The target is the bacillithiol system redox-active protein YtxJ from Crocinitomicaceae, or possibly one domain of it. The site is an acidic helix with a phenylalanine among its glutamates, plus nearby loops and part of a strand.

Target sequence: MGLFSSKKNTNSNVNWIPLNSIEQLNELTEFSKEKPVVIFKHSTRCSISTMSKSRLDSNWVGTDEDAVMVYLDLIKYRDLSTQIASDFNIMHESPQILVIKNGVCTYSATHGNIDAKLVKAAL

The binder is a nanobody, which starts as: QVQLVESGGGLVQAGGSLRLSCAASGSTSPPRWMGWYRQAPGKQRDFLAVIFLTGLEIYADSVKGRFTISRDNAKNTAYLQMNSLKVEDTAVYYCAAKEPGGRPPKYWGQGTQVTVSS

All structures and binding effects here are model predictions, so experiments might show something different. Numbering is sequential along each chain and follows no antibody scheme.

At the start, the binder's Trp33, Phe47, Val50 and Phe52 surround target Phe31. In CDR2, Thr54 hydrogen-bonds to target Glu27, while Leu56 and Ile58 cover a patch formed by target Ile17, Leu28 and Val68. Salt bridges join binder Arg32 and Lys98 to target Glu30, binder Lys106 to target Glu34, and binder Lys64 to target Asp64.

Thr54His + Glu99Lys + Gly102Asn, applied to this binder, is predicted to yield a far looser binder of the target. Binder Thr54 fits against target Glu23, Gln24 and Glu27, whereas the two CDR3 positions contribute little. The variant cannot be placed reliably, so its contacts are unknown, but histidine may be too bulky so close to the helix. The starting design remains the running best.

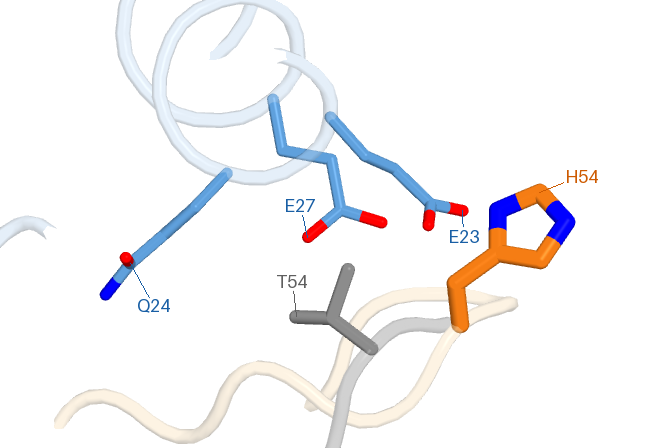
Thr54His is shown with the old side chain in gray, the new one in orange, and target Glu23, Gln24 and Glu27 in blue. Each close-up shows one of several predicted models, with close polar atoms joined by dashes; the description keeps to bonds found in a majority of the models.

The Trp33Arg + Pro100Ser + Gly101Leu substitutions enhance predicted affinity for the target. In CDR1, Trp33 rests against target Phe31 and Glu34; arginine keeps the Phe31 contact and forms a salt bridge with Glu34. Its long aliphatic stem and charged tip suit a ring next to an acid. In CDR3, Leu101 lies along target Asn26, Glu27 and Glu30, where glycine has no lasting contact, and position 100 stays off the interface. Binder Asp61 also gains contact with target Glu65. Arg33 and Leu101 are both plausible contributors, and all three edits carry forward into the new running best.

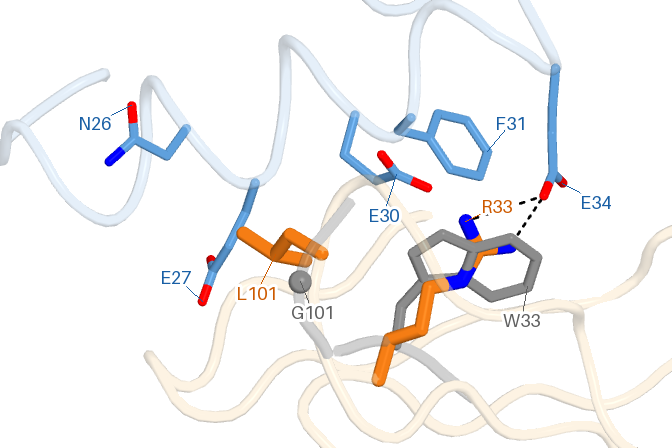
Trp33Arg and Gly101Leu are shown with target Asn26, Glu27, Glu30, Phe31 and Glu34.

What is modeled in this case is Arg33Leu + Thr54Pro + Tyr59Pro, and it appears to impair binding severely. No dependable complex emerges. Leucine cannot reproduce the salt bridge from binder Arg33 to target Glu34. Proline at 54 has neither a hydroxyl nor a backbone NH to offer target Glu27, and proline at 59, where tyrosine only grazes target Asp64, could distort the binder's strand. The edits are dropped.

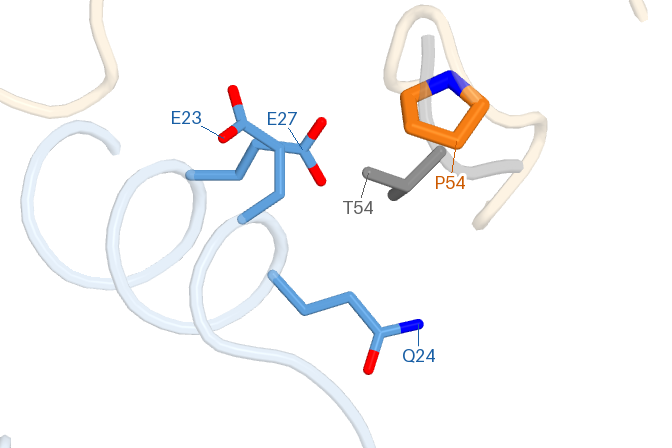
Thr54Pro is overlaid on the earlier design's pose beside target Glu23, Gln24 and Glu27.

Val50Ile + Leu53His + Lys98Arg, applied to the running best, is expected to yield a much looser binder. Before the edits, binder Val50 touches target Phe31, Leu53 brushes target Glu27, and Lys98 pairs with target Glu30. Two of the swaps are conservative, yet both add bulk at existing contacts. Crowding is only a guess, since the design has no trustworthy bound structure, and it is set aside.

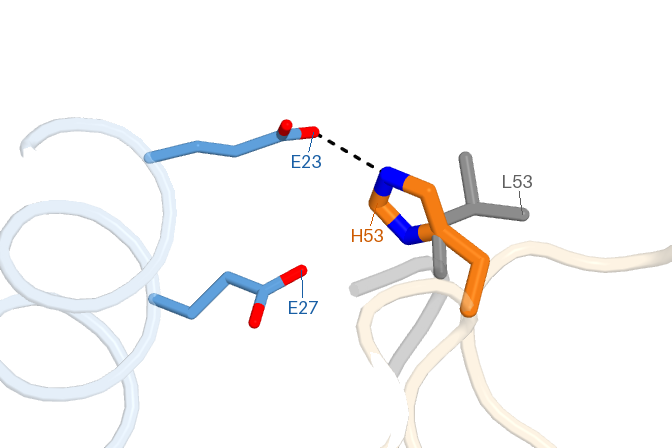
Leu53His is shown near target Glu23 and Glu27.

The Val50Trp + Gly102Lys + Lys106Arg substitutions sharply reduce computed affinity. The binding mode becomes uncertain, but tryptophan is probably hard to fit where valine meets target Phe31. Binder Gly102 makes a backbone hydrogen bond to target Lys33 in the running best, and Lys106 pairs with target Glu34 through a charge that arginine preserves. None of these edits is kept.

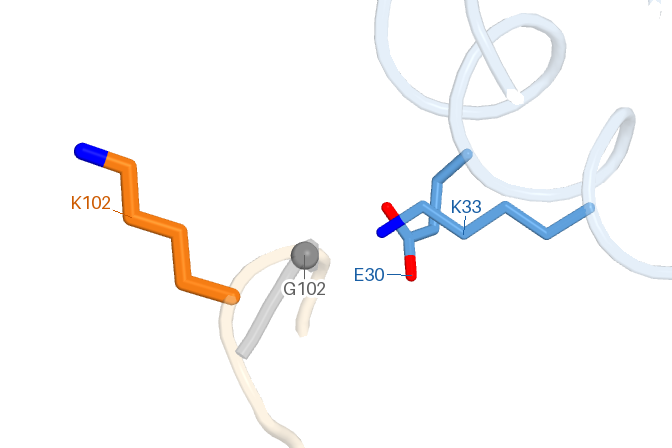
Gly102Lys is shown with target Glu30 and Lys33.

Modeled here is Leu56Val + Ile58Ala + Tyr59Arg, which appears to weaken binding greatly. In the running best, binder Leu56 sits against target Ile17 and Leu28, and Ile58 against target Phe31 and Val68. Shortening both probably leaves that hydrophobic patch poorly covered, though there is no reliable complex to confirm this or to show what Arg59 does. The running best stands.

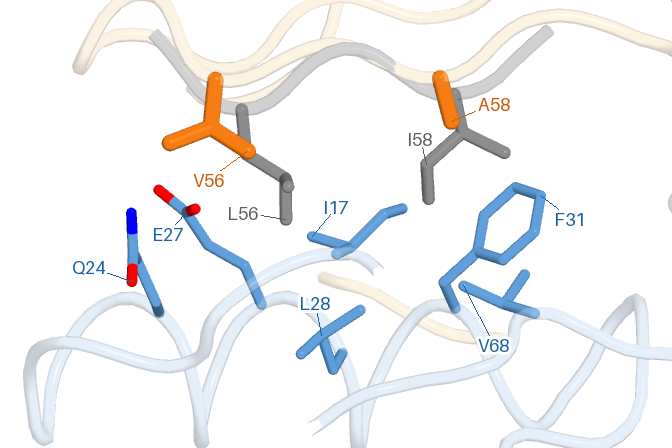
Leu56Val and Ile58Ala are overlaid on the earlier design's pose, with target residues including Ile17, Leu28, Phe31 and Val68.

Applying Arg33Ala + Thr54Ser + Ile58Arg yields a far looser binder in the prediction, with no settled position on the target. Alanine lacks the reach and charge that binder Arg33 brings to target Phe31 and Glu34, and arginine at 58 puts a charge where isoleucine meets nonpolar surface. Serine retains threonine's hydroxyl and is chemically the mildest change. This design is discarded.

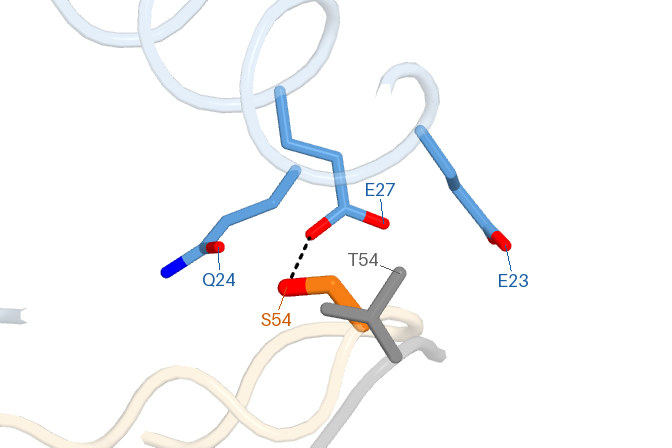
Thr54Ser is shown beside target Glu23, Gln24 and Glu27.

The Thr54Ser + Leu56Gln + Tyr59Phe substitutions reduce predicted affinity. Binder Ser54 keeps the hydrogen bonding to target Glu27, but its packing narrows to target Glu23. Gln56 gives up leucine's contacts with target Ile17 and Leu28 for a hydrogen bond to target Gln24, and Phe59 only skims target Lys35. Elsewhere, binder Lys98 comes near the like-charged target Lys33, and binder Lys64 leaves target Asn15. Trading hydrophobic burial for a hydrogen bond that competes with water is a likely cost. The edits do not carry forward.

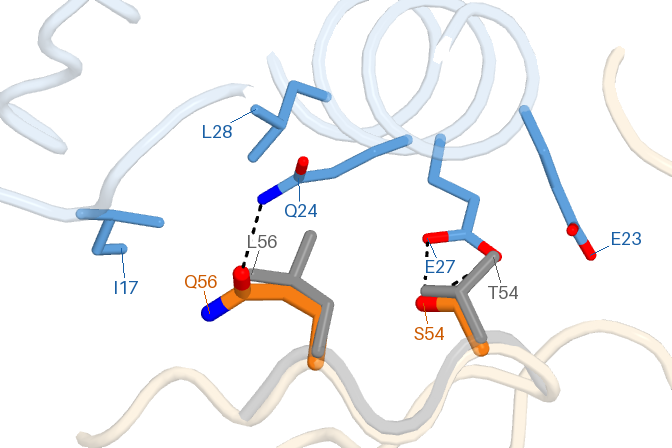
Thr54Ser and Leu56Gln are shown with target Ile17, Glu23, Gln24, Glu27 and Leu28.

What is modeled next is Arg32Met + Phe52Leu + Gly102Gln, and it appears to impair binding badly. Methionine removes the charge with which binder Arg32 pairs with target Glu27 in the running best. Leucine removes the ring that Phe52 lays against target Glu27 and Phe31, and that broad surface may be hard to replace. Without a credible complex the effects cannot be traced, and the running best is unchanged.

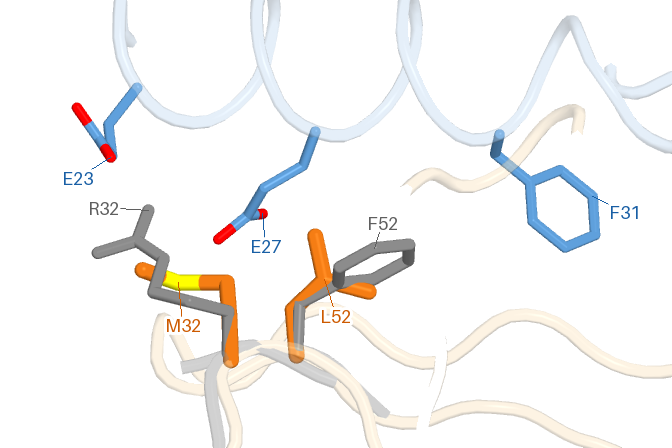
Arg32Met and Phe52Leu are overlaid on the earlier design's pose near target Glu23, Glu27 and Phe31.

Ile58Met + Lys98Arg + Lys106Leu, applied to this binder, is predicted to yield a much looser one. Binder Met58 still reaches target Phe31 and Val68, and Arg98 still pairs with target Glu30, though close to the positive target Lys33. Leu106 loses the salt bridge to target Glu34. Binder Arg33 and Phe52 pick up packing against target Glu30, while Arg33 comes off target Phe31 and Thr54 off target Gln24. The lost bridge and rearranged center may outweigh the eased repulsion between binder Asp61 and target Asp64. The design is dropped.

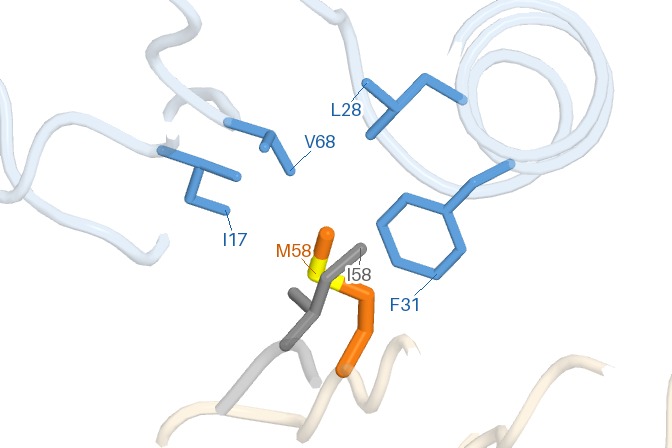
Ile58Met is shown with target Ile17, Leu28, Phe31 and Val68.

The Leu53His + Glu57Val + Lys98Arg substitutions greatly reduce expected affinity and leave no convincing bound arrangement. Binder Leu53 and Glu57 have only glancing contact with target Glu27 and Ile17, respectively, and arginine keeps the charge that faces target Glu30, so the contacts do not explain the drop. Leu53His and Lys98Arg both recur from earlier poor designs, but neither is isolated. Nothing is retained.

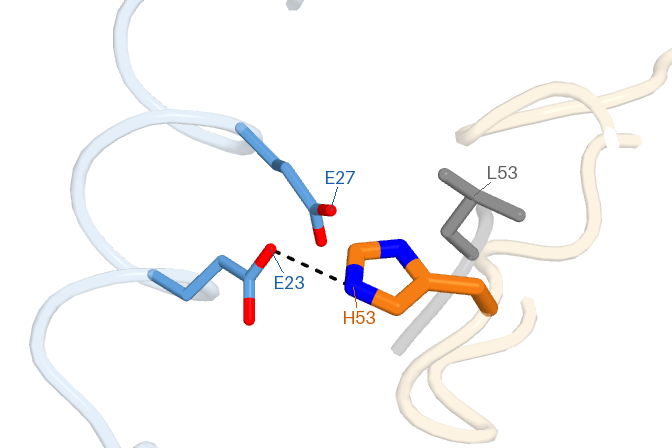
Leu53His is shown alongside target Glu23 and Glu27.

The modeled design is Phe52Thr + Leu101Tyr + Gly102Arg, and it appears to impair binding severely. Threonine is probably too small to replace binder Phe52 against target Glu27 and Phe31, and a rigid tyrosine may not follow the helix as Leu101 does. The placement is too doubtful to say whether binder position 102 keeps its backbone bond to target Lys33. The running best stays.

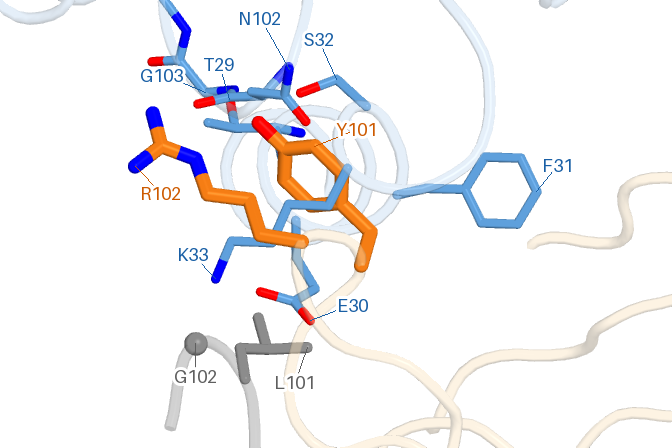
Leu101Tyr and Gly102Arg are overlaid on the earlier design's pose, with target residues including Glu30, Phe31 and Lys33.

Arg32Glu + Thr54Ser + Gly102Arg, applied to the running best, is predicted to yield a tighter binder. Binder Glu32 loses arginine's salt bridge to target Glu27, Arg102 loses glycine's backbone bond to target Lys33, and neither finds a stable partner. Ser54 packs only against target Glu23 but preserves the hydrogen bonding to target Glu27. Binder Lys64 and Leu101 also let go of target Asn15 and Asn26, respectively. These contacts do not account for the gain, although they suggest that the old interactions at 32 and 102 are dispensable. With all three edits, this becomes the running best.

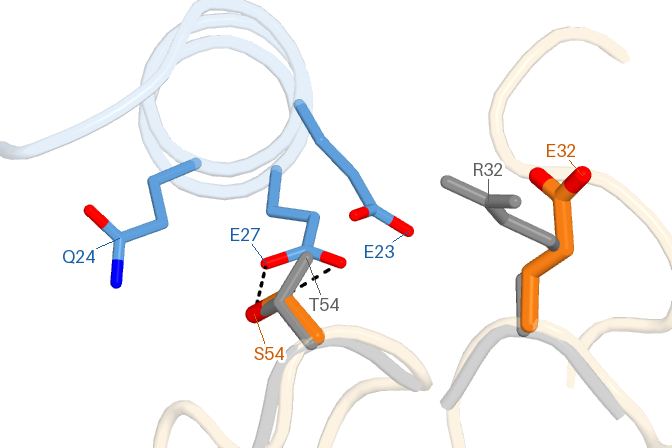
Thr54Ser and Arg32Glu are shown with target Glu23, Gln24 and Glu27.

The Pro31Ile + Glu57Thr + Lys98Ile substitutions reduce computed affinity. Binder position 31 stays off the interface and Thr57 just grazes target Ile17, but Ile98 forfeits the salt bridge to target Glu30. The binder also shifts, breaking contacts that the running best makes from Arg33 to target Glu30, Tyr37 to target Glu34, and Phe47 to target Phe31. New ones from binder Asp61, Lys64 and Leu101 to target Asp64, Asn15 and Phe31, respectively, apparently do not compensate. Leaving target Glu30 without its positive partners is a plausible cause, and the edits are dropped.

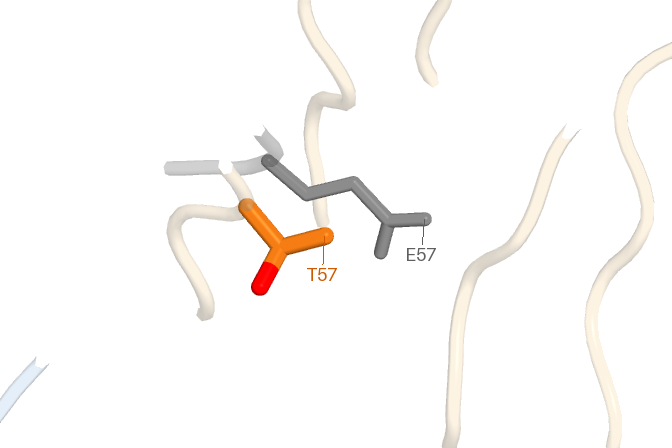
Glu57Thr is shown with no target residue close enough to be drawn.

What is modeled in this case is Val50Ile + Ser54Thr + Lys106Gln, and it appears to impair binding. Binder Ile50 still meets target Phe31, Thr54 regains packing against target Gln24 and Glu27, and Arg102 now pairs with target Glu30. However, Gln106 loses the salt bridge to target Glu34, and the same contacts from binder Arg33, Tyr37 and Phe47 disappear as in the previous design. The missing charge could be responsible, as could extra bulk beside target Phe31. The running best holds.

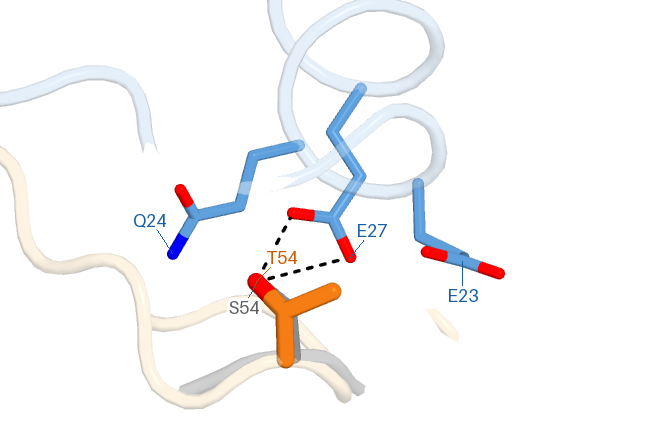
Ser54Thr is shown beside target Glu23, Gln24 and Glu27.

Applying Ser54Trp + Glu57Asn + Tyr59Trp is expected to yield a far looser binder, one with no well-defined position on the target. Binder positions 57 and 59 contribute little beforehand, so suspicion falls on 54, where an indole would probably crowd the helix and has no hydroxyl for target Glu27. These edits are not kept.

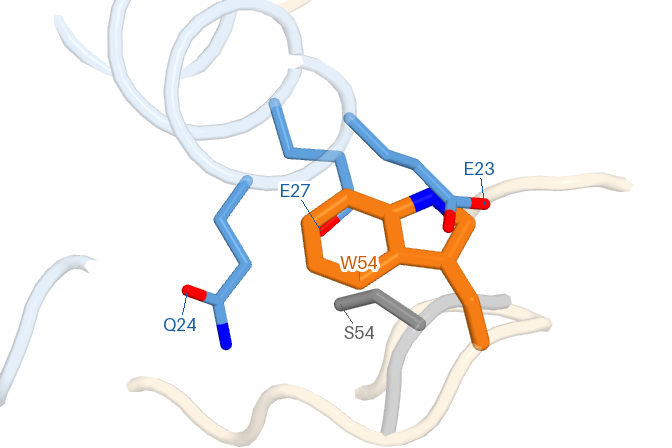
Ser54Trp is overlaid on the earlier design's pose near target Glu23, Gln24 and Glu27.

The Leu53Trp + Leu56Pro + Tyr59Gly substitutions strongly reduce predicted affinity. Tryptophan adds bulk where binder Leu53 skims target Glu23 and Glu27, and proline replaces the leucine resting on target Leu28. Proline and glycine could also unsettle the CDR2 backbone, though no reliable complex is available to check. This design is discarded.

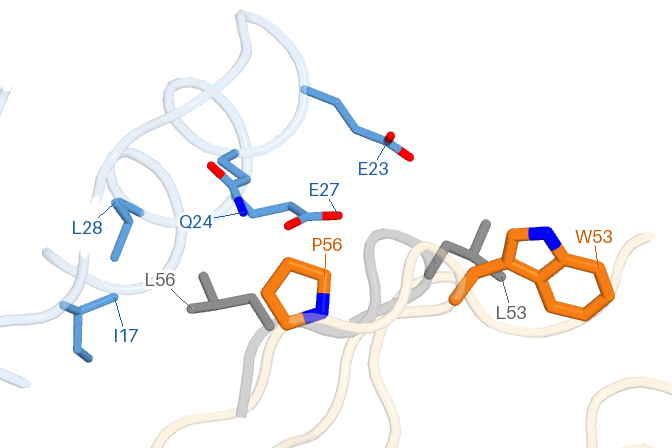
Leu56Pro and Leu53Trp are overlaid on the earlier design's pose with target Ile17, Glu23, Gln24, Glu27 and Leu28.

The best design overall carries Arg32Glu + Trp33Arg + Thr54Ser + Pro100Ser + Gly101Leu + Gly102Arg. It is predicted to bind far better than the start, with moderate confidence in the modeled interface.

Final sequence: QVQLVESGGGLVQAGGSLRLSCAASGSTSPPERMGWYRQAPGKQRDFLAVIFLSGLEIYADSVKGRFTISRDNAKNTAYLQMNSLKVEDTAVYYCAAKESLRRPPKYWGQGTQVTVSS

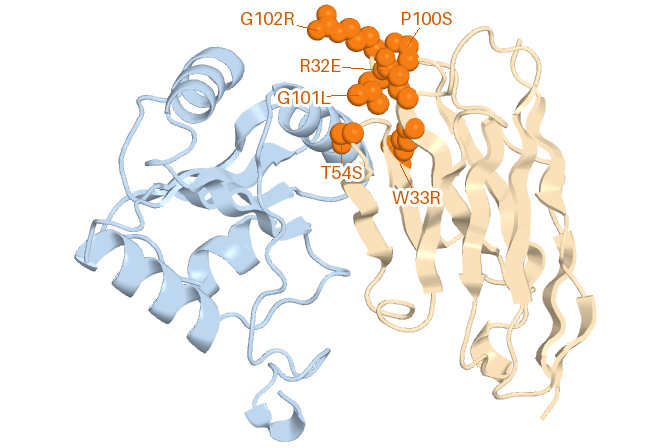
The whole final complex is shown with the target in pale blue, the binder in pale orange, and side chains that differ from the start as orange spheres.

Since every design changes several residues at once, the lessons for single positions are inferences. The predictions favor a snug hydrophobic center, with binder Phe47, Val50, Phe52 and Ile58 around target Phe31, Ile58 also reaching target Val68, and Leu56 on target Leu28. Around it they favor positive charges that meet specific acids: binder Arg33 spanning target Glu30 and Glu34, Lys98 at target Glu30, Lys106 at target Glu34, and Lys64 at target Asp64. Binder Tyr37 adds a hydrogen bond to target Glu34, and Leu101 lies along target Glu27 and Glu30. At binder position 54, a small hydroxyl side chain, serine or threonine, suits target Glu27.

The predictions disfavor designs that neutralize binder positions 33, 98 or 106, enlarge 50 or 54, remove the ring at 52, make 56 or 58 shorter or polar, or put proline into CDR2. Designs with an aromatic residue at 53 or arginine at 98 also fare poorly, for less clear reasons.